Student: The target is CMP-N-acetylneuraminic acid synthetase from Gammaproteobacteria.

Target sequence: MGDTGDILVVIPARGGSKRLPRKNVLPLAGKPLICWTIEAALEAKLNARIMVTSDDEEILAIARQYGSQGVTAYKRPDELATDTASTADVLIDAIKAEQAAGHDPKTLVLLQPTSPLRNAEDIRGALDVYREGRCENTVVTVCEVDHPTAWVGTIAEGARLEGIDLSGKRSQDYQKEYRLNGAVYVARVDWLVSSGVVFTERLCASVMQREHSVDVDELLDLRVCEAALSNQK

Starting nanobody: EVQLVESGGGLVQPGGSLRLSCAASGFTFEEFNFSWVRQAPGKGLEWVATIRVFKGSTDYVDSVKGRFTISRDNAKKSLYLQMNSLRAEDTAVYYCAKLSQGPAGPDYRGQGTLVTVSS

Predicted structure:
């Protein structure tokens, strides 16, 4: 088992969102979307510093409500809140802010607020995989695909469907496949800061339930999340 | 469609200098971070340097700090690596890499250019 050193949890949330305006503060089952992620991080009990990085004062005000529980509300530079801003640059800025405040994180945990159903056990599971890999390779969360990737293709000129398996195999006849779900990333800080990328050359995967793997991008996704939460009772 | 073409490699004596170039096409060059990576014979890829859009900041592996300089020219859609005070251990194939804007790693790498540092 590897030693993570000190852990920084980063929850990046900008105020702008084109497909779903104000996404990070829209209510999901009566609670702002970002709060699901903040509370999952707190419930994971990582003994970690937790930072919400945002350009938006409403989002920062929400994060400050958790300040007594150790959540830092950090105003990011406006240049890092644009549509073209790199996730790695946002994370490196967060790390450098923590270092300037006298901390020395060795492990970064990225939690995207658009995965509100990812819970504390999912976060702990990703860190367990990271430790088992001796804290060397980036861990990403994944879920099992709905359909074989052999059934995923493109539409070419003349409405031709290309790139699918025409063999007639049924879905259960393919080996299990997994997709990245964007919910948890665990990365080595020294690698991220020096290389400028989150992923190491090899990745390790932590498997999440598909029901925890909804990504919120449009209003329909919020409705899916609310339905999933209702069924958990 | 995305292309990265490295050039400027060659044979050079220890202590010499080379400037590597990477010509980019098929995407909006100025929106992306870039890195140089290298692969010495029989070894894995080693990260060398990164240049970022944010503040134009740069970072280098310790073994090249003070000797190598990464730079970019957005008008020419080109990335550069100025290599001074070259050493035998700098012998490698050098690749430029376009870095993705998401959390994923490099999303494209060129064919590379060989640098040989030898007497």
């Amino acid at each position: 088992m590897g030693d993570t050193g000190d852990i920084l949890v980063v929850i990046p949330a900008r105020g702008g969102s084109k497909r779903l305006p104000r996404k990070n503060v829209l209510p999901l089952a009566g609670k702002p979307l970002i709060c699901w992620t903040i509370e999952a991080a707190l419930e994971a009990k990582l003994n970690a510093r937790i930072m919400v990085t945002s350009d938006d004062e409403e989002i920062l005000a929400i994060a400050r409500q958790y300040g007594s529980q150790g959540v830092t509300a950090y105003k990011r530079p406006d240049e890092l809140a644009t549509d073209t801003a790199s996730t790695a640059d946002v994370l490196i800025d967060a790390i450098k802010a923590e270092q300037a405040a006298g901390h020395d994180p060795k492990t970064l945990v990225l939690l995207q607020p658009t995965s509100p159903l990812r819970n504390a056990e999912d976060i702990r599971g990703a860190l367990d995989v990271y430790r088992e890999g001796r804290c060397e390779n980036t861990v990403v969360t994944v879920c099992e695909v709905d359909h074989p990737t052999a059934w995923v293709g493109t539409i070419a000129e003349g409405a031709r469907l290309e790139g699918i398996d025409l063999s007639g195999k049924r879905s259960q006849d393919y080996q299990k496949e997994y997709r990245l779900n964007g919910a948890v990333y665990v990365a080595r800080v020294d690698w991220l800061v020096s290389s400028g990328v989150v992923f190491t050359e090899r990745l390790c995967a932590s498997v999440m339930q598909r029901e925890h793997s909804v990504d919120v991008d449009e209003l329909l996704d919020l409705r899916v999340c609310e339905a999933a939460l209702s069924n958990q009772k | 469609e995305v292309q990265l073409v490295e050039s400027g490699g060659g044979l050079v004596q220890p202590g010499g200098s080379l400037r590597l170039s990477c010509a980019a096409s098929g995407f909006t060059f100025e929106e992306f971070n870039f890195s140089w990576v290298r692969q010495a014979p029989g070894k894995g890829l080693e990260w060398v340097a990164t240049i970022r859009v944010f503040k134009g900041s740069t970072d280098y592996v310790d073994s090249v700090k003070g000797r190598f300089t990464i730079s970019r020219d957005n008008a020419k859609k080109s990335l550069y690596l100025q290599m001074n005070s070259l050493r035998a251990e700098d012998t490698a194939v050098y690749y430029c890499a376009k870095l993705s804007q998401g959390p994923a790693g490099p999303d494209y790498r060129g064919q590379g250019t060989l640098v040989t540092v030898s007497s």

Tutor: All the structures and outcomes we discuss are computed predictions, untested by experiment.

Student: The first round is G105K, in CDR3, where the binder's Gly105 only grazes target Val197 and Phe199. Would I miss a better binder by dropping it?

Tutor: No, drop it; predicted binding declines. The lysine finds no lasting partner, although binder Leu45 gains contact with target Glu201. The loop may need glycine's small size or flexibility.

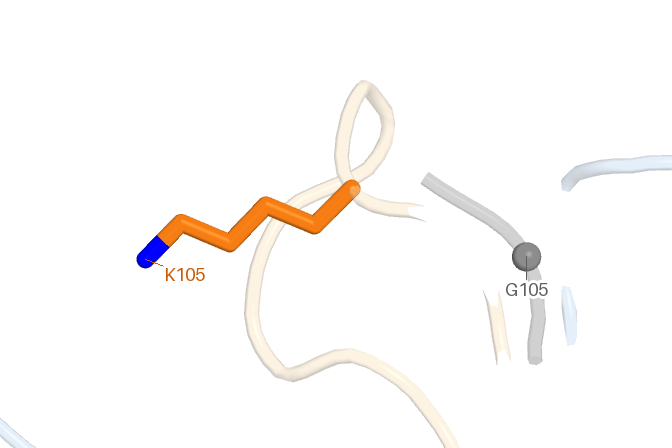
G105K, with no target residue near enough to draw; close-ups show the old side chain in gray, the new in orange and target residues in blue. The close-ups each come from a single predicted structure, whose polar contacts are dashed; only those that persist from model to model count as bonds in the text.

Student: In CDR2, Phe54 rests against the target's Pro77, Glu79, Leu80 and Asp89. Rate F54Y: helps, hurts, or neutral?

Tutor: It helps in the model and becomes the baseline. Tyrosine keeps the same neighbors. Its ring preserves the packing, and its hydroxyl may suit this partly acidic patch.

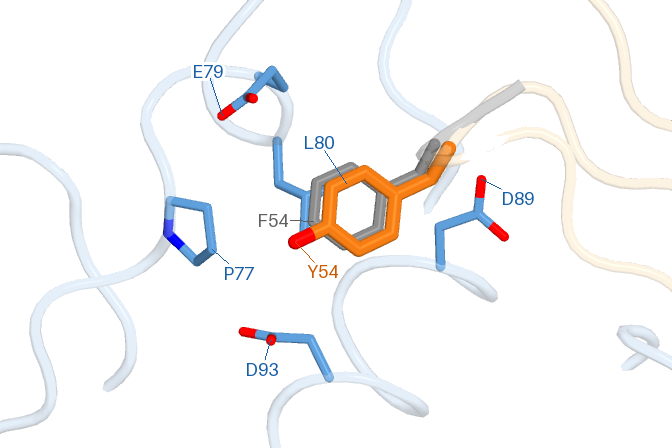
F54Y beside target Pro77, Glu79, Leu80, Asp89 and Asp93.

Student: Binder Ala104 touches target Phe199. A basic question: what does A104G do to affinity?

Tutor: It raises predicted affinity, so it carries forward. Gly104 makes backbone-to-backbone hydrogen bonds with target Val198 and Phe199. Losing the methyl probably lets the main chains approach each other.

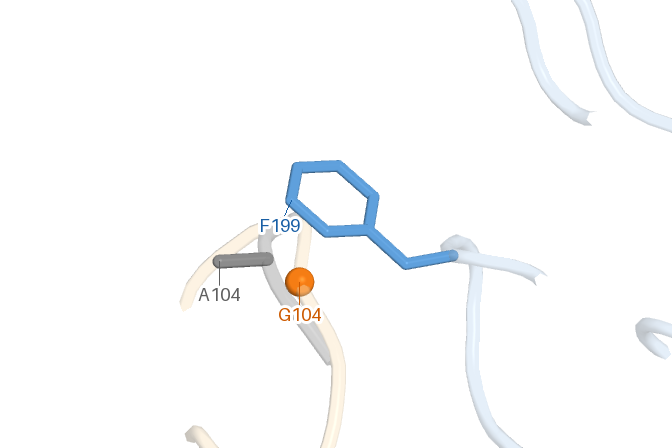
A104G beside target Phe199.

Student: Phe32, in CDR1, has no stable target contact. Tell me what F32Y does to affinity.

Tutor: Computed affinity stays about level, and the baseline stands. Tyrosine doesn't engage the target either, so its hydroxyl apparently has little to offer.

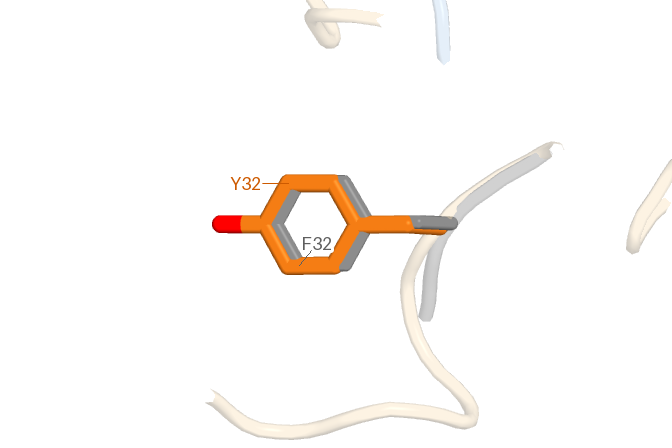
F32Y, with no target residue close enough to show.

Student: Back to binder Tyr54, lying against target Pro77, Glu79, Leu80 and Asp89. Would Y54R hurt the grip?

Tutor: Yes, predicted binding weakens sharply. The model can't place this binder reliably, so I can't describe new contacts. Nearby acids might seem to invite arginine, but a charge probably can't replace the ring's packing.

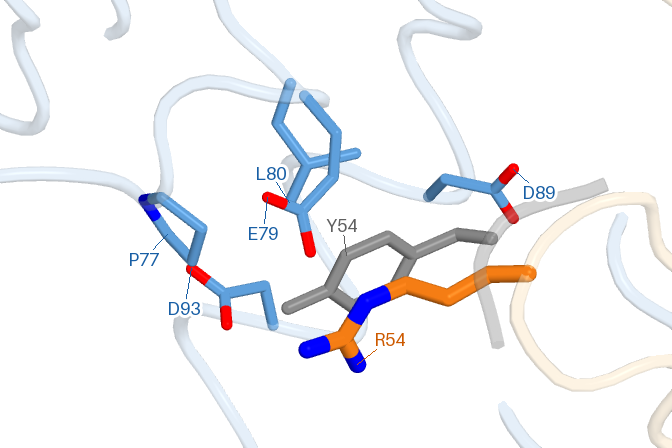
Y54R with target Pro77, Glu79, Leu80, Asp89 and Asp93.

Student: Glu30, in CDR1, lacks a consistent target partner. Should I expect E30S to boost binding?

Tutor: No, expect little change. Serine also finds no partner, which suggests the position contributes little. We keep Glu30.

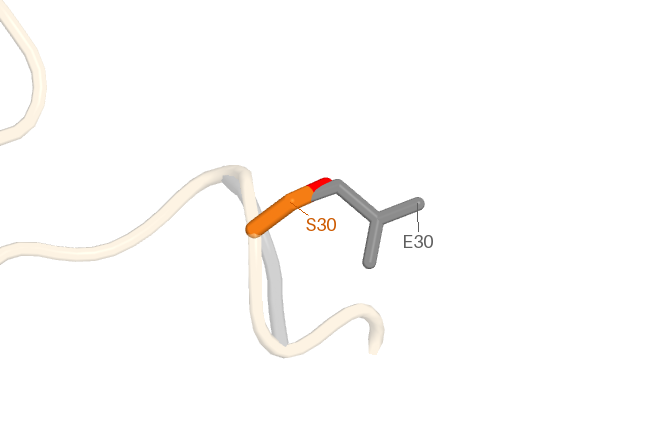
E30S, with no target residue within drawing range.

Student: Pro103, in CDR3, nestles against target Thr87, Leu110 and Tyr185. I'm tempted to skip P103S. Would I lose a better binder?

Tutor: No, skip it; modelled binding falls steeply. Serine retains only the Tyr185 contact. Proline likely supplies both a nonpolar surface and a constraint on the loop's shape.

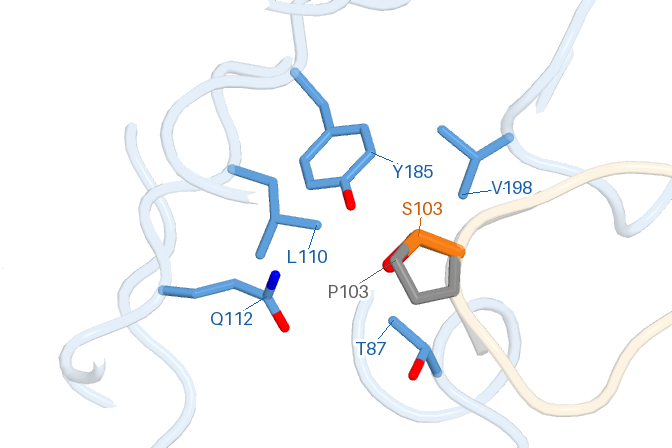
P103S among target Thr87, Leu110, Gln112, Tyr185 and Val198.

Student: Ser57, in CDR2, makes no persistent contact with the target. Does S57A help, hurt, or do neither?

Tutor: It helps, by prediction, and joins F54Y and A104G in the baseline. Alanine makes no persistent contact either, so the contacts don't explain the gain.

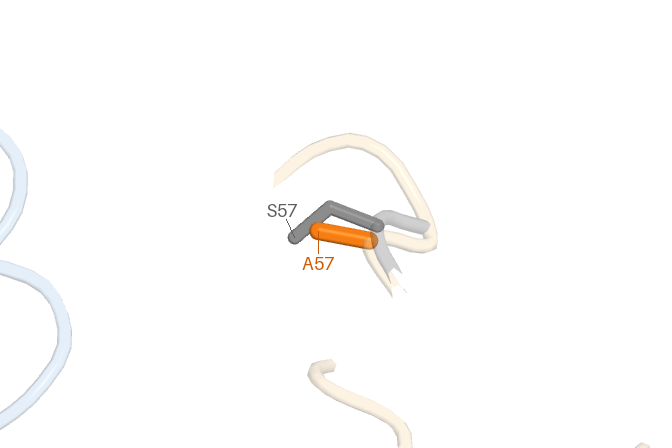
S57A, with no target residue near enough to appear.

Student: Binder Arg52 forms a salt bridge with target Asp89 and leans on Ile92. What does R52K do to affinity?

Tutor: It greatly reduces predicted affinity, and no trustworthy bound arrangement emerges. Lysine keeps the charge, so arginine's reach and broad, flat guanidinium group probably matter too.

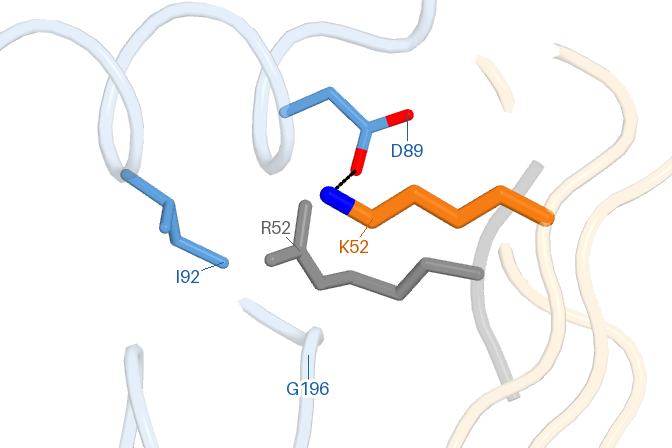
R52K with target Asp89, Ile92 and Gly196.

Student: Gln101, in CDR3, touches target Thr84 and Ser86 and hydrogen-bonds to Thr84's backbone. Its own backbone bonds to target Thr87. Tell me how Q101K affects affinity.

Tutor: It leaves modelled affinity about the same, so Gln101 stays. Lysine loses the Thr84 hydrogen bond but preserves the packing and the Thr87 bonds. That suggests the lost bond is dispensable.

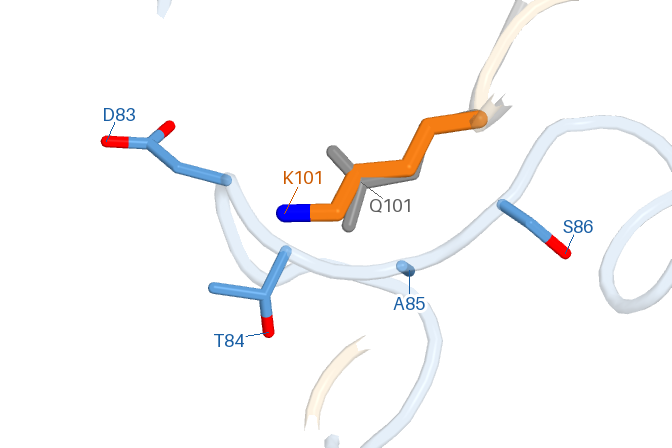
Q101K alongside target Asp83, Thr84, Ala85 and Ser86.

Student: Would Q101Y, replacing that same glutamine beside target Thr84 and Ser86, loosen the binder's hold?

Tutor: Yes, predicted binding is far weaker. The Thr87 bonds and Thr84 packing survive, but the Ser86 contact and Thr84 hydrogen bond both go. A rigid ring may fit poorly where a flexible chain can adapt.

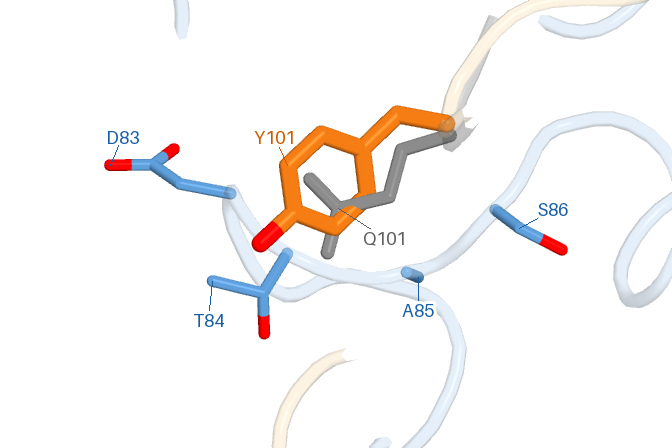
Q101Y alongside target Asp83, Thr84, Ala85 and Ser86.

Student: R52Y replaces the binder's arginine against target Asp89 and Ile92. Should I expect a boost?

Tutor: No, expect a large decline. The model settles on no dependable placement. Tyrosine can't form the salt bridge, and with lysine also faring badly, I infer that the site needs both arginine's charge and its shape.

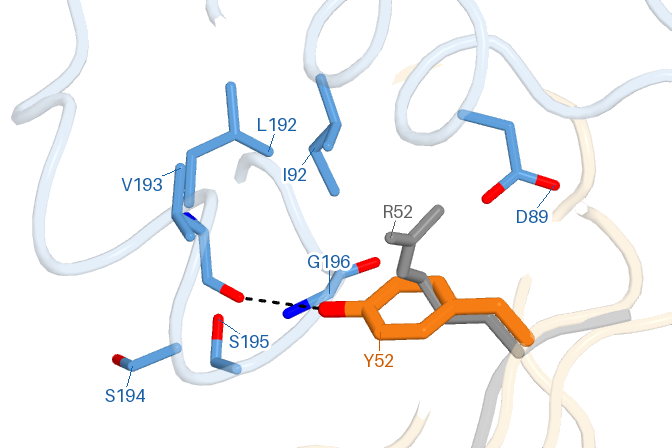
R52Y with target Asp89, Ile92 and Leu192 through Gly196.

Student: E30S comes up again, with binder Glu30 still lacking a target partner. Would dropping it cost me a better binder?

Tutor: No, it is again predicted to bind about the same. Serine remains unengaged, and the baseline is unchanged.

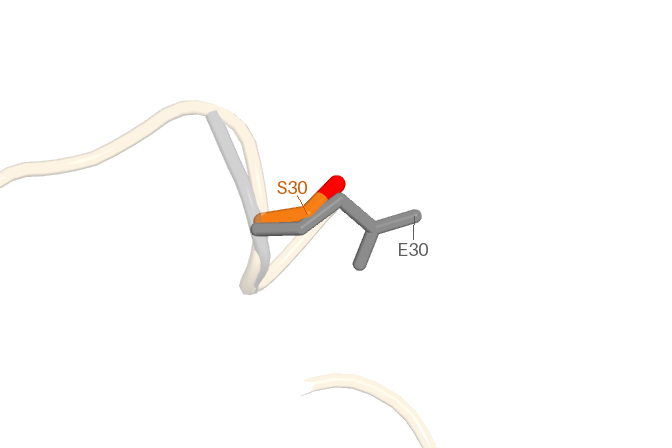
E30S, with no target residue close enough to draw.

Student: Rate Y54L, which replaces the binder's ring against target Pro77, Glu79, Leu80 and Asp89.

Tutor: It hurts badly in the prediction. Leucine reaches only Glu79. Hydrophobicity alone seems insufficient, and the substitutions here together point to a need for a broad aromatic face.

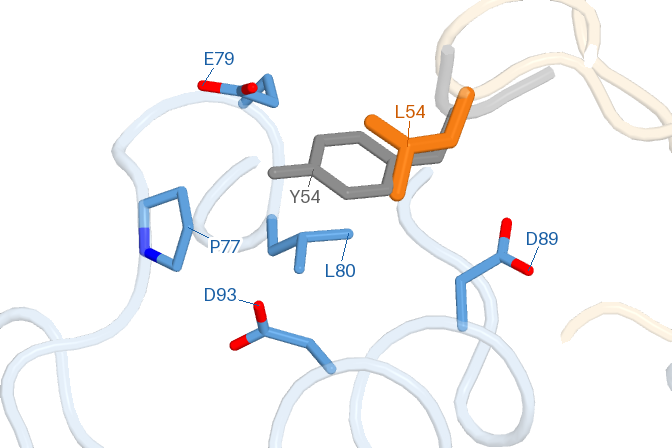
Y54L with target Pro77, Glu79, Leu80, Asp89 and Asp93.

Student: Asp59, in CDR2, touches target Ser194. What does D59Y do to affinity?

Tutor: It reduces computed affinity severely, even though tyrosine spreads across target Val193, Ser194, Ser195 and Gly196. Binder Arg52 now also sits near target Lys96, another positive charge. Removing the acid may upset the local charge balance, or the ring may shift the fit.

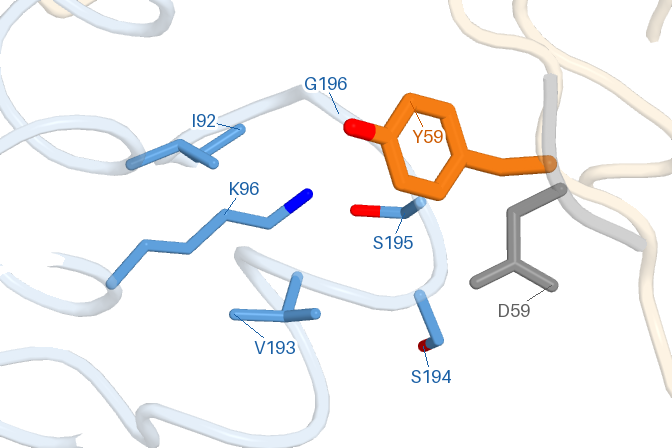
D59Y with target Ile92, Lys96 and Val193 through Gly196.

Student: Binder Gln101 still contacts target Thr84, Ser86 and Thr87. Tell me what Q101R does to affinity.

Tutor: Predicted affinity is essentially unchanged, so we retain glutamine. Arginine gives up Ser86 but keeps the Thr84 packing and the hydrogen bonds to Thr84 and Thr87. Like lysine, it is probably flexible enough to follow this surface.

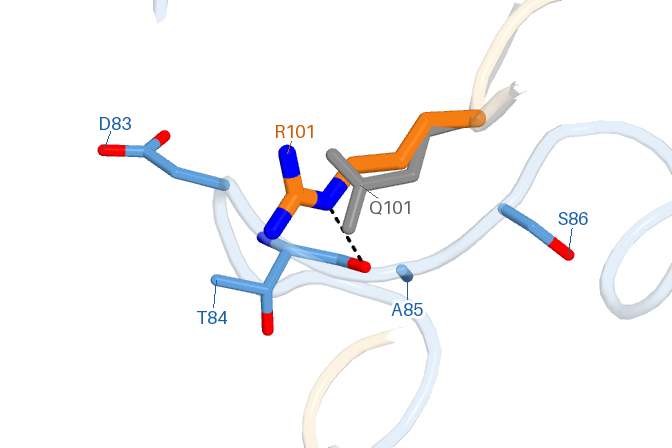
Q101R alongside target Asp83, Thr84, Ala85 and Ser86.

Student: Which design comes out best overall?

Tutor: F54Y/A104G/S57A. It is predicted to bind far better than the starting nanobody, and its interface is modelled with confidence.

Final sequence: EVQLVESGGGLVQPGGSLRLSCAASGFTFEEFNFSWVRQAPGKGLEWVATIRVYKGATDYVDSVKGRFTISRDNAKKSLYLQMNSLRAEDTAVYYCAKLSQGPGGPDYRGQGTLVTVSS

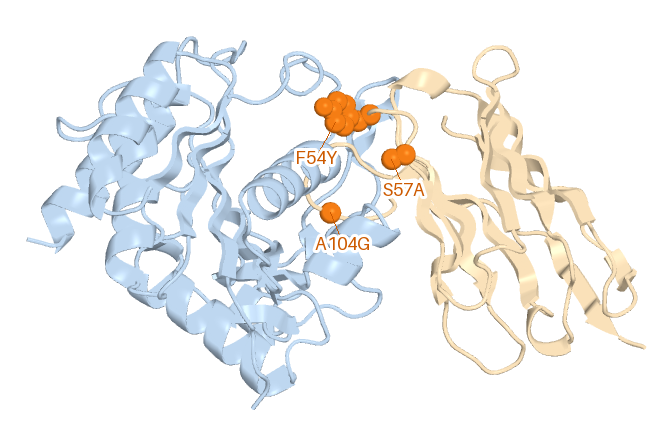
The final complex, with the target pale blue, the binder pale orange and the side chains that differ from the start as orange spheres.

Student: So what does this target want from a binder?

Tutor: In CDR2, the predictions favor arginine at 52, paired with target Asp89, and an aromatic ring at 54, preferably tyrosine, over target Pro77, Glu79 and Leu80. Alanine is preferred to serine at 57, for unclear reasons.

In CDR3, they favor a long, flexible, polar side chain at 101, whose backbone bonds to target Thr87, and proline at 103, against target Thr87 and Tyr185. Glycine beats alanine at 104 and lysine at 105. The Gly104 backbone bonds don't show up in the final model, though, so that explanation stays tentative.

Around these positions, binder Glu31 touches target Thr84, binder Asn33 hydrogen-bonds to target Ser86 and Asp89, binder Trp47 and Thr50 meet target Ser195, and binder Leu99 rests on target Val197. None of those binder residues is varied here, so their preferences remain open.

The predictions argue against lysine or tyrosine at 52, losing the ring at 54, serine at 103, and tyrosine at 59 or 101. They favor side chains that fit the local shape, since neither matching a charge nor touching more of the target is enough alone.